# Antibody Fv mutations against a DUF192 domain-containing protein

The target was a DUF192 domain-containing protein from Alphaproteobacteria.

Target sequence: MALLIALMLPLEARALAVRQLEIETKTGPRHFTVEIADTDATRAYGLMQRTELPADRGMLFDFIEPQPVAFWMKDTLIPLDMLFIDKRGLILRIHKQAVPESETPIPSGFPVRAVLEIGGGQSDRQGIAVGDRVRDPIFPAP

Starting Fv, numbered sequentially along each chain: VH: QVQLQQSGAELVRPGTSVKISCKASGYTFTNNYMGWVKQRPGHGLEWIGDILPKNGKTNYNEKFKGKATLTADTSSSTAYMQLSSLTSEDSAVYFCATRIGRADYWGQGTTLTVSS VL: DIQMTQSSSSFSVSLGDRTTITCKASEDILDSLAWFQQKPGNAPRLLISGATELQTGVPSRFSGSGSGKDYTLSITSLQTEDVATYYCQQRFIRPPTFGGGTKLEIK

The predicted pose of the binder on its target:
């Protein structure tokens, strides 16, 4: 019994939680299905080795406590847009078309509660802009 | 207009090596992975590996380590795949391919025949 | 590596009919699934990416569906130009892997 339970636990620990979130834009809401990275290990690994990120998919990096962060594209194979989000759920900076494999750090420049990574170019295609509000359980209601 | 133009068909003897080229145009060659795919009748499509021309970083399917060597020349916007120690199992059509945004672009294919 | 299985290697359908081609992944690929069409002598042509996202220039009679491990390509109102071999590919994580292909023939 104990050995079988241990074998099941490692398999389940590999999968990240997935949930829906919404971005309120000037032209209406946008919906994303996001993987949640909320531990040091999952945040450090991020979207490494992914060969595709579908248009309505992303990864929400939840830092739990607002803090300044820096992101990079090491071992990241696809271009990404990085949305830097404060504790209120407001997007304060968008870094567009981050270059695959670049090890140049991209600092937030301010404390962030979360960063949302989506496919490169998706912020423009979806009309997502600085000042837009992200709706997710980690952010307070307005 | 994105275009990938591959070198012509090759007929070679077992035990030799061959180098297939893929010349790219119409996009930023350095910032996009170039992948290579093998196709044999009855064996479908197999990803061989890819290379990022900007820094030469390569990734290989474990099945092709030691068989394939990927390189890129940024000055000519050309990717290369060398296949070594050729056997009849290497007879196939080989494609280069890249993805730009949400679109795929594929070369026309290069037929390799390894004949004793 | 993630294995992709297309259970049918070939089958025949009549013009104008609906047909479906299935593809199963060995683990959840979070909709990172592509469908290709290939005709003899040609490179594969991407039809659908992200499980459901139709590529520019691909006729609307093609559609994709599914999630998790199970995905389907549907072709409605089959045309003669749809005679081809169809491959799925997972694009979730390296190495990207292909299904074995399903050859579609007209009766």

All structures and binding effects described here were inferred by computation, and none was observed experimentally.

## CDR-H1 and the light-chain loops

Round 1 tested tyrosine in place of VH Asn32 and phenylalanine in place of VH Tyr33, with the starting design as the reference. Asn32 had no stable contact, while Tyr33 lay against target Leu77 and Glu101 and hydrogen-bonded to the latter. Introduced into this binder, the pair was a predicted setback for binding. VH Phe33 stayed against both residues without the hydrogen bond, and VH Tyr32 found no partner. The cost could not be assigned to either mutation, and neither was kept.

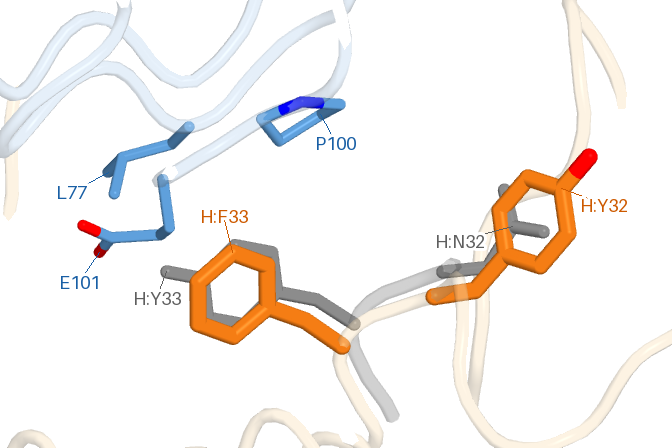
Phenylalanine in place of VH Tyr33 and tyrosine in place of VH Asn32 near target Leu77, Pro100 and Glu101, with old side chains gray, new ones orange and target residues blue. These views use one predicted model apiece and draw its polar contacts as dashes; only those that persist from model to model count as bonds in the text.

Round 2 put histidine in place of VL Ile93, which only grazed target Gln49 and Thr51. The computed effect on binding was a probable improvement. The histidine rested against target Gln49 and hydrogen-bonded to target Tyr45, although VL Phe92 lost a backbone hydrogen bond to target Thr51. A flat, polar ring probably suited these neighbours better than a branched hydrocarbon. This variant became the reference.

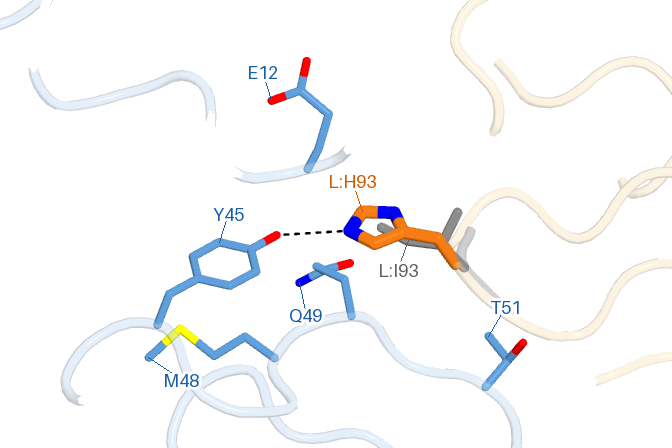
Histidine in place of VL Ile93, with target Tyr45, Gln49 and Thr51.

Round 3 placed asparagine at VL Leu30, which lay against target Glu35. Carrying it, the binder was predicted to be much weaker than the reference. The asparagine hydrogen-bonded to target Glu35 and Arg57, so the contacts alone did not explain the drop. Exposed hydrogen bonds, which compete with water, may have been poor compensation for leucine's nonpolar surface. Leucine was retained.

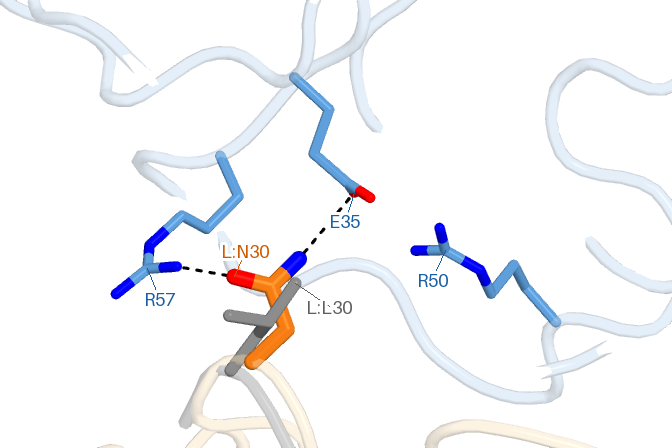
Asparagine in place of VL Leu30, with target Glu35, Arg50 and Arg57.

## CDR-H2 and CDR-L3

Round 4 introduced asparagine in place of VH Leu52, which sat against target Glu101. The variant's modelled grip on the target was about as tight as before. The asparagine only brushed target Pro100 and Glu101, suggesting that the leucine contact had contributed little. The reference was unchanged.

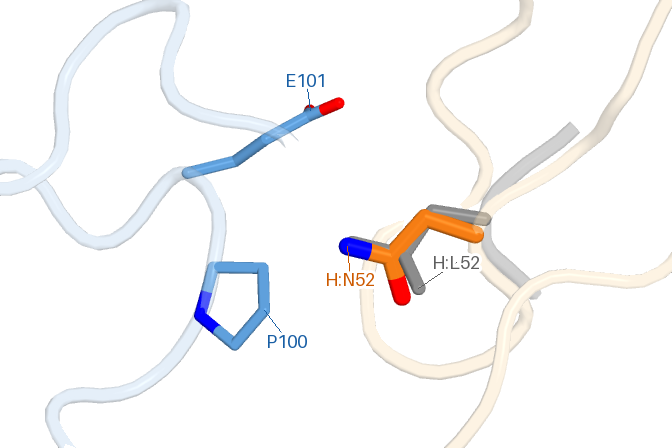
Asparagine in place of VH Leu52, with target Pro100 and Glu101.

Round 5 tested aspartate in place of VL Phe92, whose ring lay against target Arg50. The change greatly decreased the binder's predicted affinity. The variant could not be placed reliably on the target, so no new contacts could be assigned. Although aspartate can pair with arginine, the broad face of the phenyl ring probably mattered more here than an opposite charge. Phenylalanine was retained.

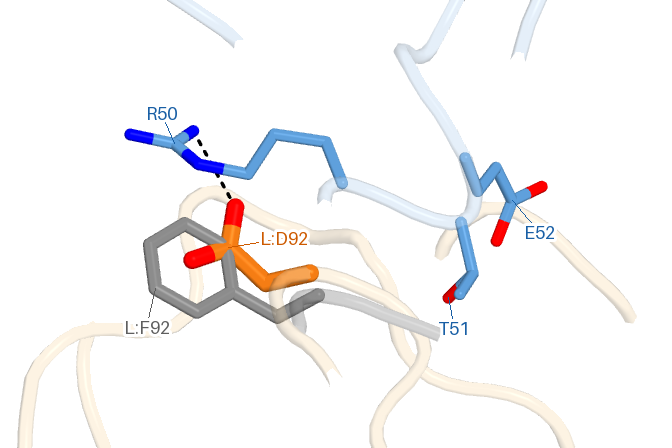
Aspartate in place of VL Phe92, with target Arg50, Thr51 and Glu52.

Round 6 combined tyrosine in place of VL Glu27, phenylalanine in place of VL Leu33 and glutamine in place of VL Phe92. Glu27 had no lasting contact, Leu33 skimmed target Glu52, and Phe92 covered target Arg50. Together, the mutations were a computed setback for binding. VL Tyr27 reached target Glu12, VL Phe33 remained marginal, and VL Gln92 still met target Arg50. Loss of the ring at VL position 92 was a plausible cause, but so was crowding within VL by the new Phe33. All three were discarded.

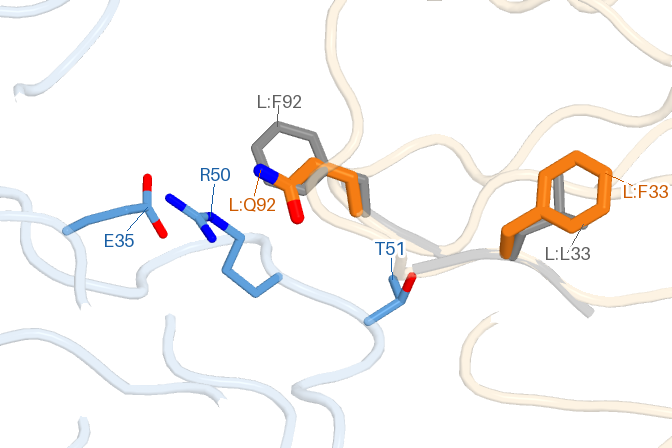
Glutamine in place of VL Phe92 and phenylalanine in place of VL Leu33, with target Glu35, Arg50 and Thr51.

Round 7 introduced phenylalanine in place of VH Tyr33, threonine in place of VH Leu52 and glutamate in place of VH Gly101. Tyr33 touched target Leu77 and hydrogen-bonded to target Glu101, Leu52 also touched that glutamate, and Gly101 had no regular partner. The modelled effect was a probable improvement.

VH Phe33 kept the contact with target Leu77, VH Thr52 met target Glu101, and VH Glu101 formed a salt bridge with target Arg125. Elsewhere, VH Asp50 reached target Leu77, VH Asn55 hydrogen-bonded to the backbone of target Glu101, and VH Arg102 met target Ala55. The new charge pair was an attractive explanation, but no variant isolated it. All three mutations entered the reference.

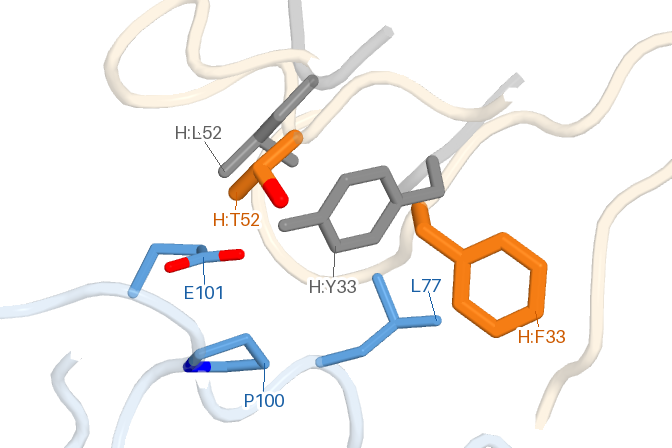
Phenylalanine in place of VH Tyr33 and threonine in place of VH Leu52, with target Leu77, Pro100 and Glu101.

Round 8 tested proline in place of VL Ser32, isoleucine in place of VL Arg91 and proline in place of VL Arg94. Ser32 lightly touched target Glu52 and Pro54. Arg91 made backbone hydrogen bonds with target Thr51 and Glu52 and a salt bridge with the latter. Arg94 hydrogen-bonded to target Gln49 through both backbone and side chain, lay against target Leu77 and paired with target Glu101.

Carrying these mutations, the binder was expected to be far weaker than the reference. No dependable bound structure emerged. The arginine charges were gone, and proline, which restricts the backbone and lacks an amide hydrogen, may have disrupted the pairing between loops. The individual effects were unresolved, and the set was dropped.

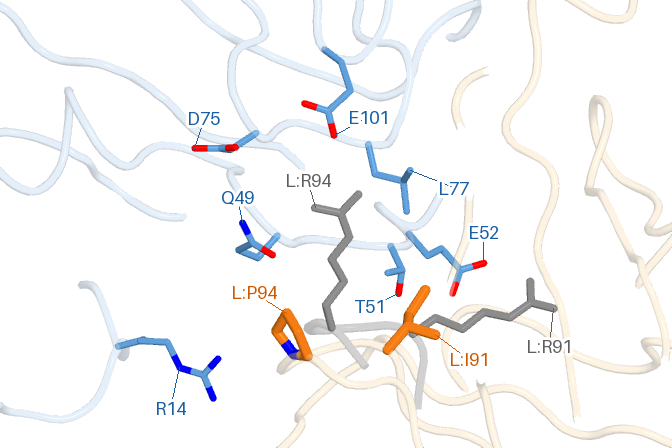
Proline in place of VL Arg94 and isoleucine in place of VL Arg91, overlaid on the earlier design's pose, with target Gln49, Thr51, Glu52, Leu77 and Glu101.

Round 9 put tryptophan in place of VL Phe92, the ring against target Arg50. The variant's predicted grip was looser than before. Tryptophan still lay against that arginine, and VL Leu30 gained a backbone hydrogen bond to target Arg57, so the contacts did not account for the loss. The larger ring may have fitted the space less well. Phenylalanine stayed.

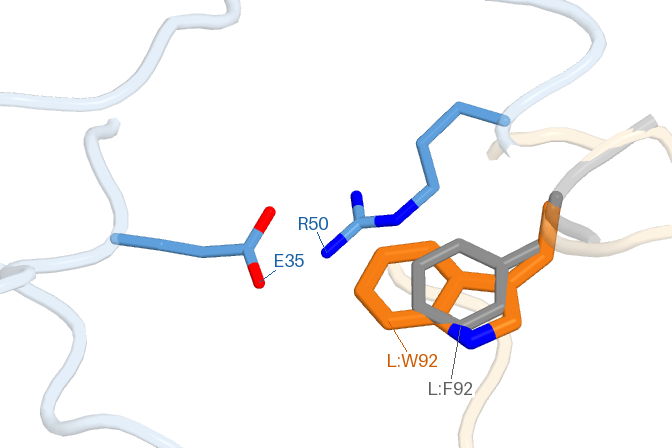
Tryptophan in place of VL Phe92, with target Glu35 and Arg50.

## CDR-H3 and the surrounding loops

Round 10 combined tyrosine in place of VH Phe33, glycine in place of VH Arg102 and glutamine in place of VL Arg94. Phe33 touched target Leu77, Arg102 touched target Ala55, and Arg94 engaged target Gln49, Leu77 and Glu101. These changes decreased the computed affinity.

VH Tyr33 added a hydrogen bond to the backbone of target Thr51, but VH Gly102 made no stable contact and VH Asp50 left target Leu77. VL Gln94 kept the backbone pairing with target Gln49 while losing the side-chain hydrogen bond and the salt bridge to target Glu101. Losses at either former arginine could have outweighed the gains. The reference stood.

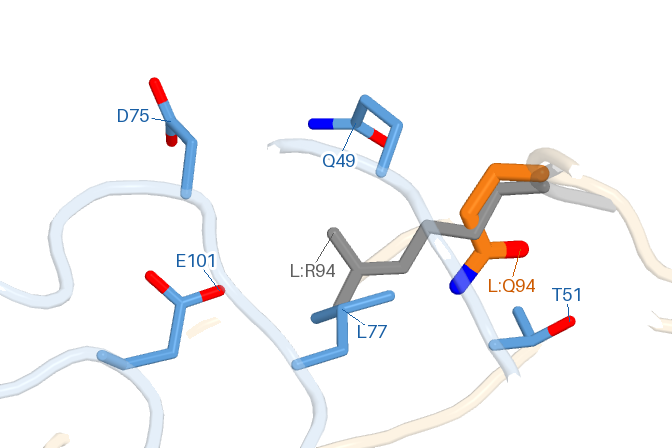
Glutamine in place of VL Arg94, with target Gln49, Thr51, Leu77 and Glu101.

Round 11 tested tryptophan in place of VH Arg102, whose only clear contact was target Ala55. Introduced into this binder, it was a predicted improvement for binding. The indole lay against target Glu52, Pro54, Ala55, Gly119, Gln122 and Arg125, and hydrogen-bonded to the backbone of target Leu53. VL Ser32 also closed on target Pro54, while VH Asn55 lost its hydrogen bond and VL Arg94 eased away from target Gln49. The large, neutral ring probably filled a hollow that arginine had used poorly, and it removed a positive charge near target Arg125. This variant became the reference.

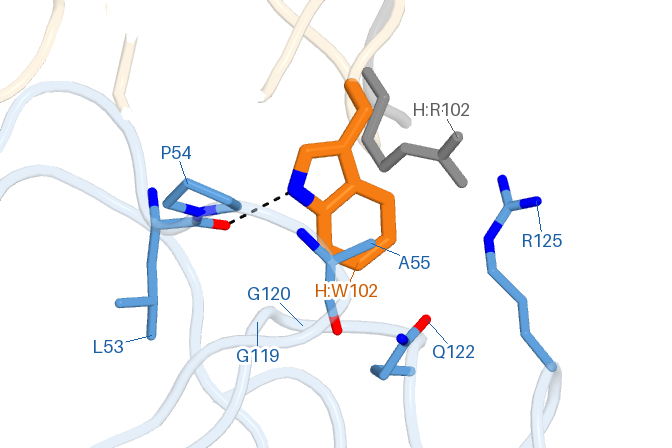
Tryptophan in place of VH Arg102, with target Leu53, Pro54, Ala55, Gly119, Gln122 and Arg125.

Round 12 introduced glycine in place of VH Asn31, arginine in place of VH Trp102 and lysine in place of VL His93. Asn31 grazed target Pro79, Val99 and Pro100, Trp102 occupied the site around target Pro54, and His93 rested on target Gln49. The computed effect was a probable impairment. VH Arg102 kept only its contact with target Ala55 and sat near the like charge of target Arg125, while VH Gly31 and VL Lys93 made only glancing contacts. Reversing the gains of rounds 2 and 11 probably contributed, in unknown proportions. None of the mutations was kept.

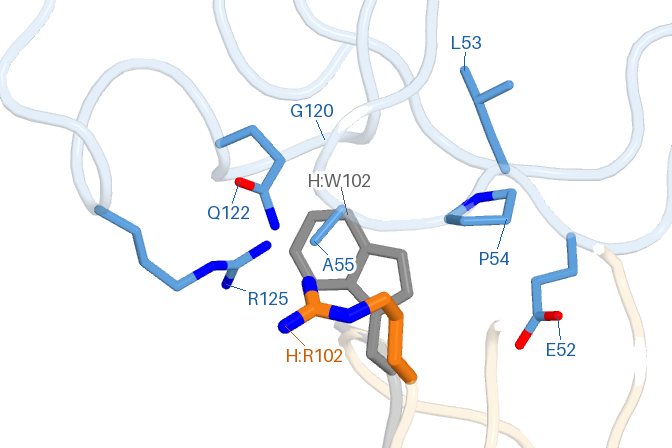
Arginine in place of VH Trp102, with target Glu52, Leu53, Pro54, Ala55, Gln122 and Arg125.

Round 13 placed tyrosine at VL Phe92, again opposite target Arg50. Carrying it, the binder was predicted to be little different from the reference. The tyrosine made the same contact, and its hydroxyl found no partner. With rounds 5 and 9, this suggested a preference for a six-membered aromatic ring. Phenylalanine was carried forward.

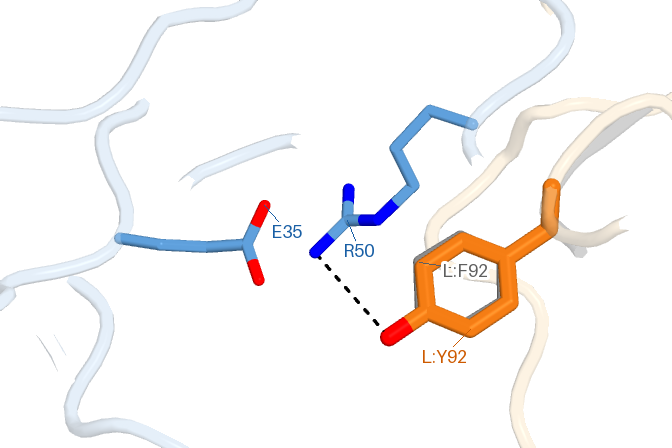
Tyrosine in place of VL Phe92, with target Glu35 and Arg50.

Round 14 tested isoleucine in place of VH Phe33, which lay against target Leu77. The variant's modelled grip was far looser than before. Isoleucine still reached that leucine, but VH Lys54 lost target Val99, VH Glu101 lost its salt bridge to target Arg125, and VH Trp102 lost target Glu52. The flat ring may have held the neighbouring loops in position in a way that a branched side chain could not. The reference was unchanged.

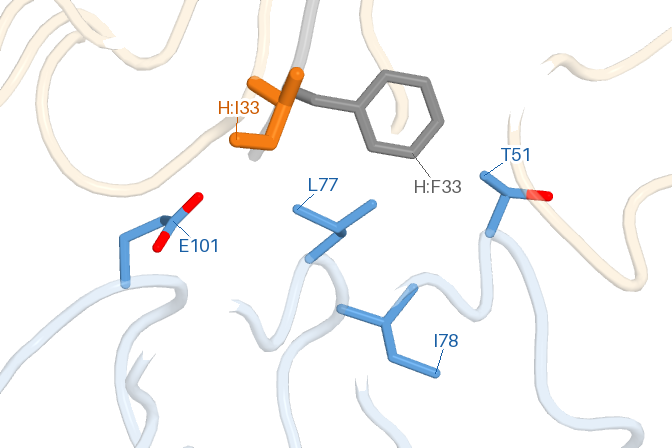
Isoleucine in place of VH Phe33, with target Thr51, Leu77, Ile78 and Glu101.

## The target loop from Val99 to Ser102

Round 15 combined arginine in place of VH Lys54 with tyrosine in place of VH Asn55. Lys54 lay against target Val99 and Ser102, whereas Asn55 made only slight contact with target Glu101. The pair increased the binder's predicted affinity. VH Arg54 stayed on target Val99, VH Tyr55 covered target Glu101 and Ser102, and VL Arg94 settled back against target Gln49. Fuller coverage of this loop was the likely reason, although the mutations were not tested separately. Both entered the reference.

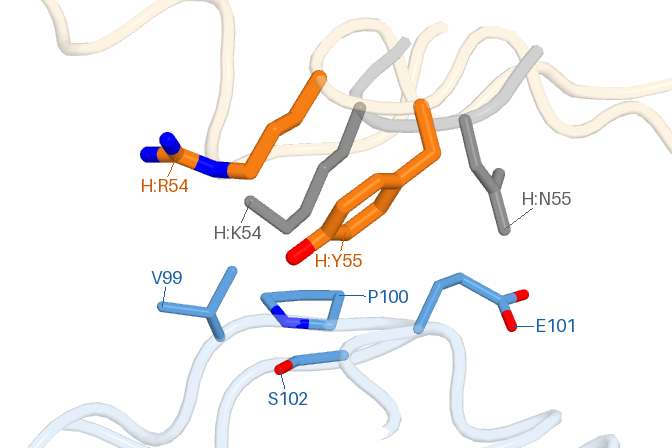
Tyrosine in place of VH Asn55 and arginine in place of VH Lys54, with target Val99, Pro100, Glu101 and Ser102.

Round 16 tested aspartate in place of VH Asn31, leucine in place of VH Arg54 and histidine in place of VL Arg94. Asn31 brushed target Pro79, Val99 and Pro100, Arg54 rested on target Val99, and Arg94 engaged target Gln49, Leu77 and Glu101. Together, they were a large predicted setback for binding.

VH Asp31 had no stable contact, and VH Leu54 hardly reached target Val99. VL His94 kept the backbone pairing but lost the side-chain hydrogen bond and the salt bridge. Although VH Asn59 gained a hydrogen bond to target Glu101, VH Phe33 and Asp50 left target Leu77, and VH Arg99 lost its salt bridge to target Glu52. The shorter side chains may have let the interface shift, but no single mutation could be blamed. The set was discarded.

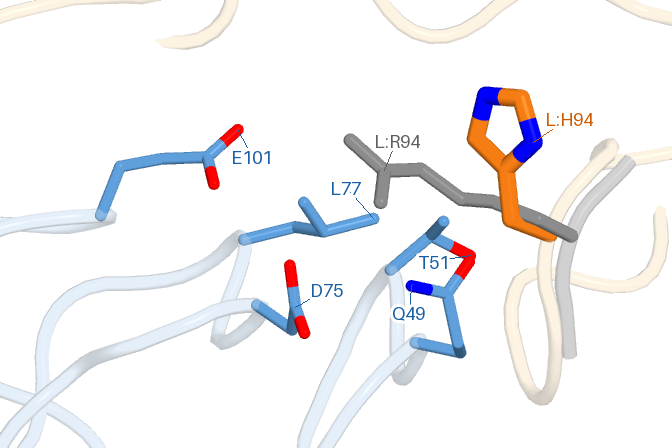
Histidine in place of VL Arg94, with target Gln49, Thr51, Leu77 and Glu101.

## The assembled interface

The best design came from round 15. It carried VH Phe33, Thr52, Arg54, Tyr55, Glu101 and Trp102, together with VL His93. It was predicted to bind far better than the starting Fv, with a confidently modelled interface.

Final Fv: VH: QVQLQQSGAELVRPGTSVKISCKASGYTFTNNFMGWVKQRPGHGLEWIGDITPRYGKTNYNEKFKGKATLTADTSSSTAYMQLSSLTSEDSAVYFCATRIEWADYWGQGTTLTVSS VL: DIQMTQSSSSFSVSLGDRTTITCKASEDILDSLAWFQQKPGNAPRLLISGATELQTGVPSRFSGSGSGKDYTLSITSLQTEDVATYYCQQRFHRPPTFGGGTKLEIK

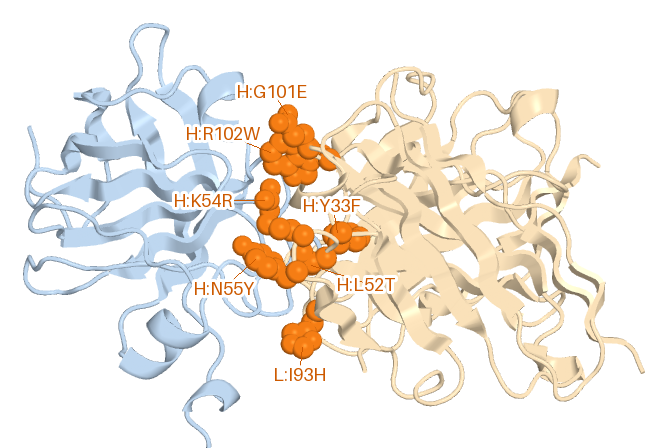
The whole final complex, with the target pale blue, the binder pale orange and side chains that differ from the start shown as orange spheres.

The predictions favored rings matched to their sites: tryptophan at VH 102 between target Pro54 and Arg125, histidine at VL 93 beside target Tyr45 and Gln49, and phenylalanine or tyrosine at VL 92 against target Arg50. They also favored an aromatic ring at VH 33 against target Leu77 and leucine at VL 30 against target Glu35. VH Thr52, Arg54 and Tyr55 along the target's Val99 loop, and VH Glu101 opposite target Arg125, were supported only in combination.

The favored designs kept the backbone pairing of CDR-L3 with target Gln49 to Glu52, along with a set of complementary charges. VL Arg91 and VH Arg99 faced target Glu52, VL Arg94 faced target Glu101, VH Lys57 faced target Asp75 and Glu101, and VL Asp31 faced target Arg57. None of these charges was tested alone, but every variant that replaced VL Arg94 fared worse.

The predictions disfavored aspartate or tryptophan at VL 92, isoleucine at VH 33, asparagine at VL 30, a positive charge at VH 102, and the combination that put prolines into the light-chain loops. Extra hydrogen bonds did not by themselves raise predicted affinity, and the clearest single gains came from rings that added both close packing and a hydrogen bond.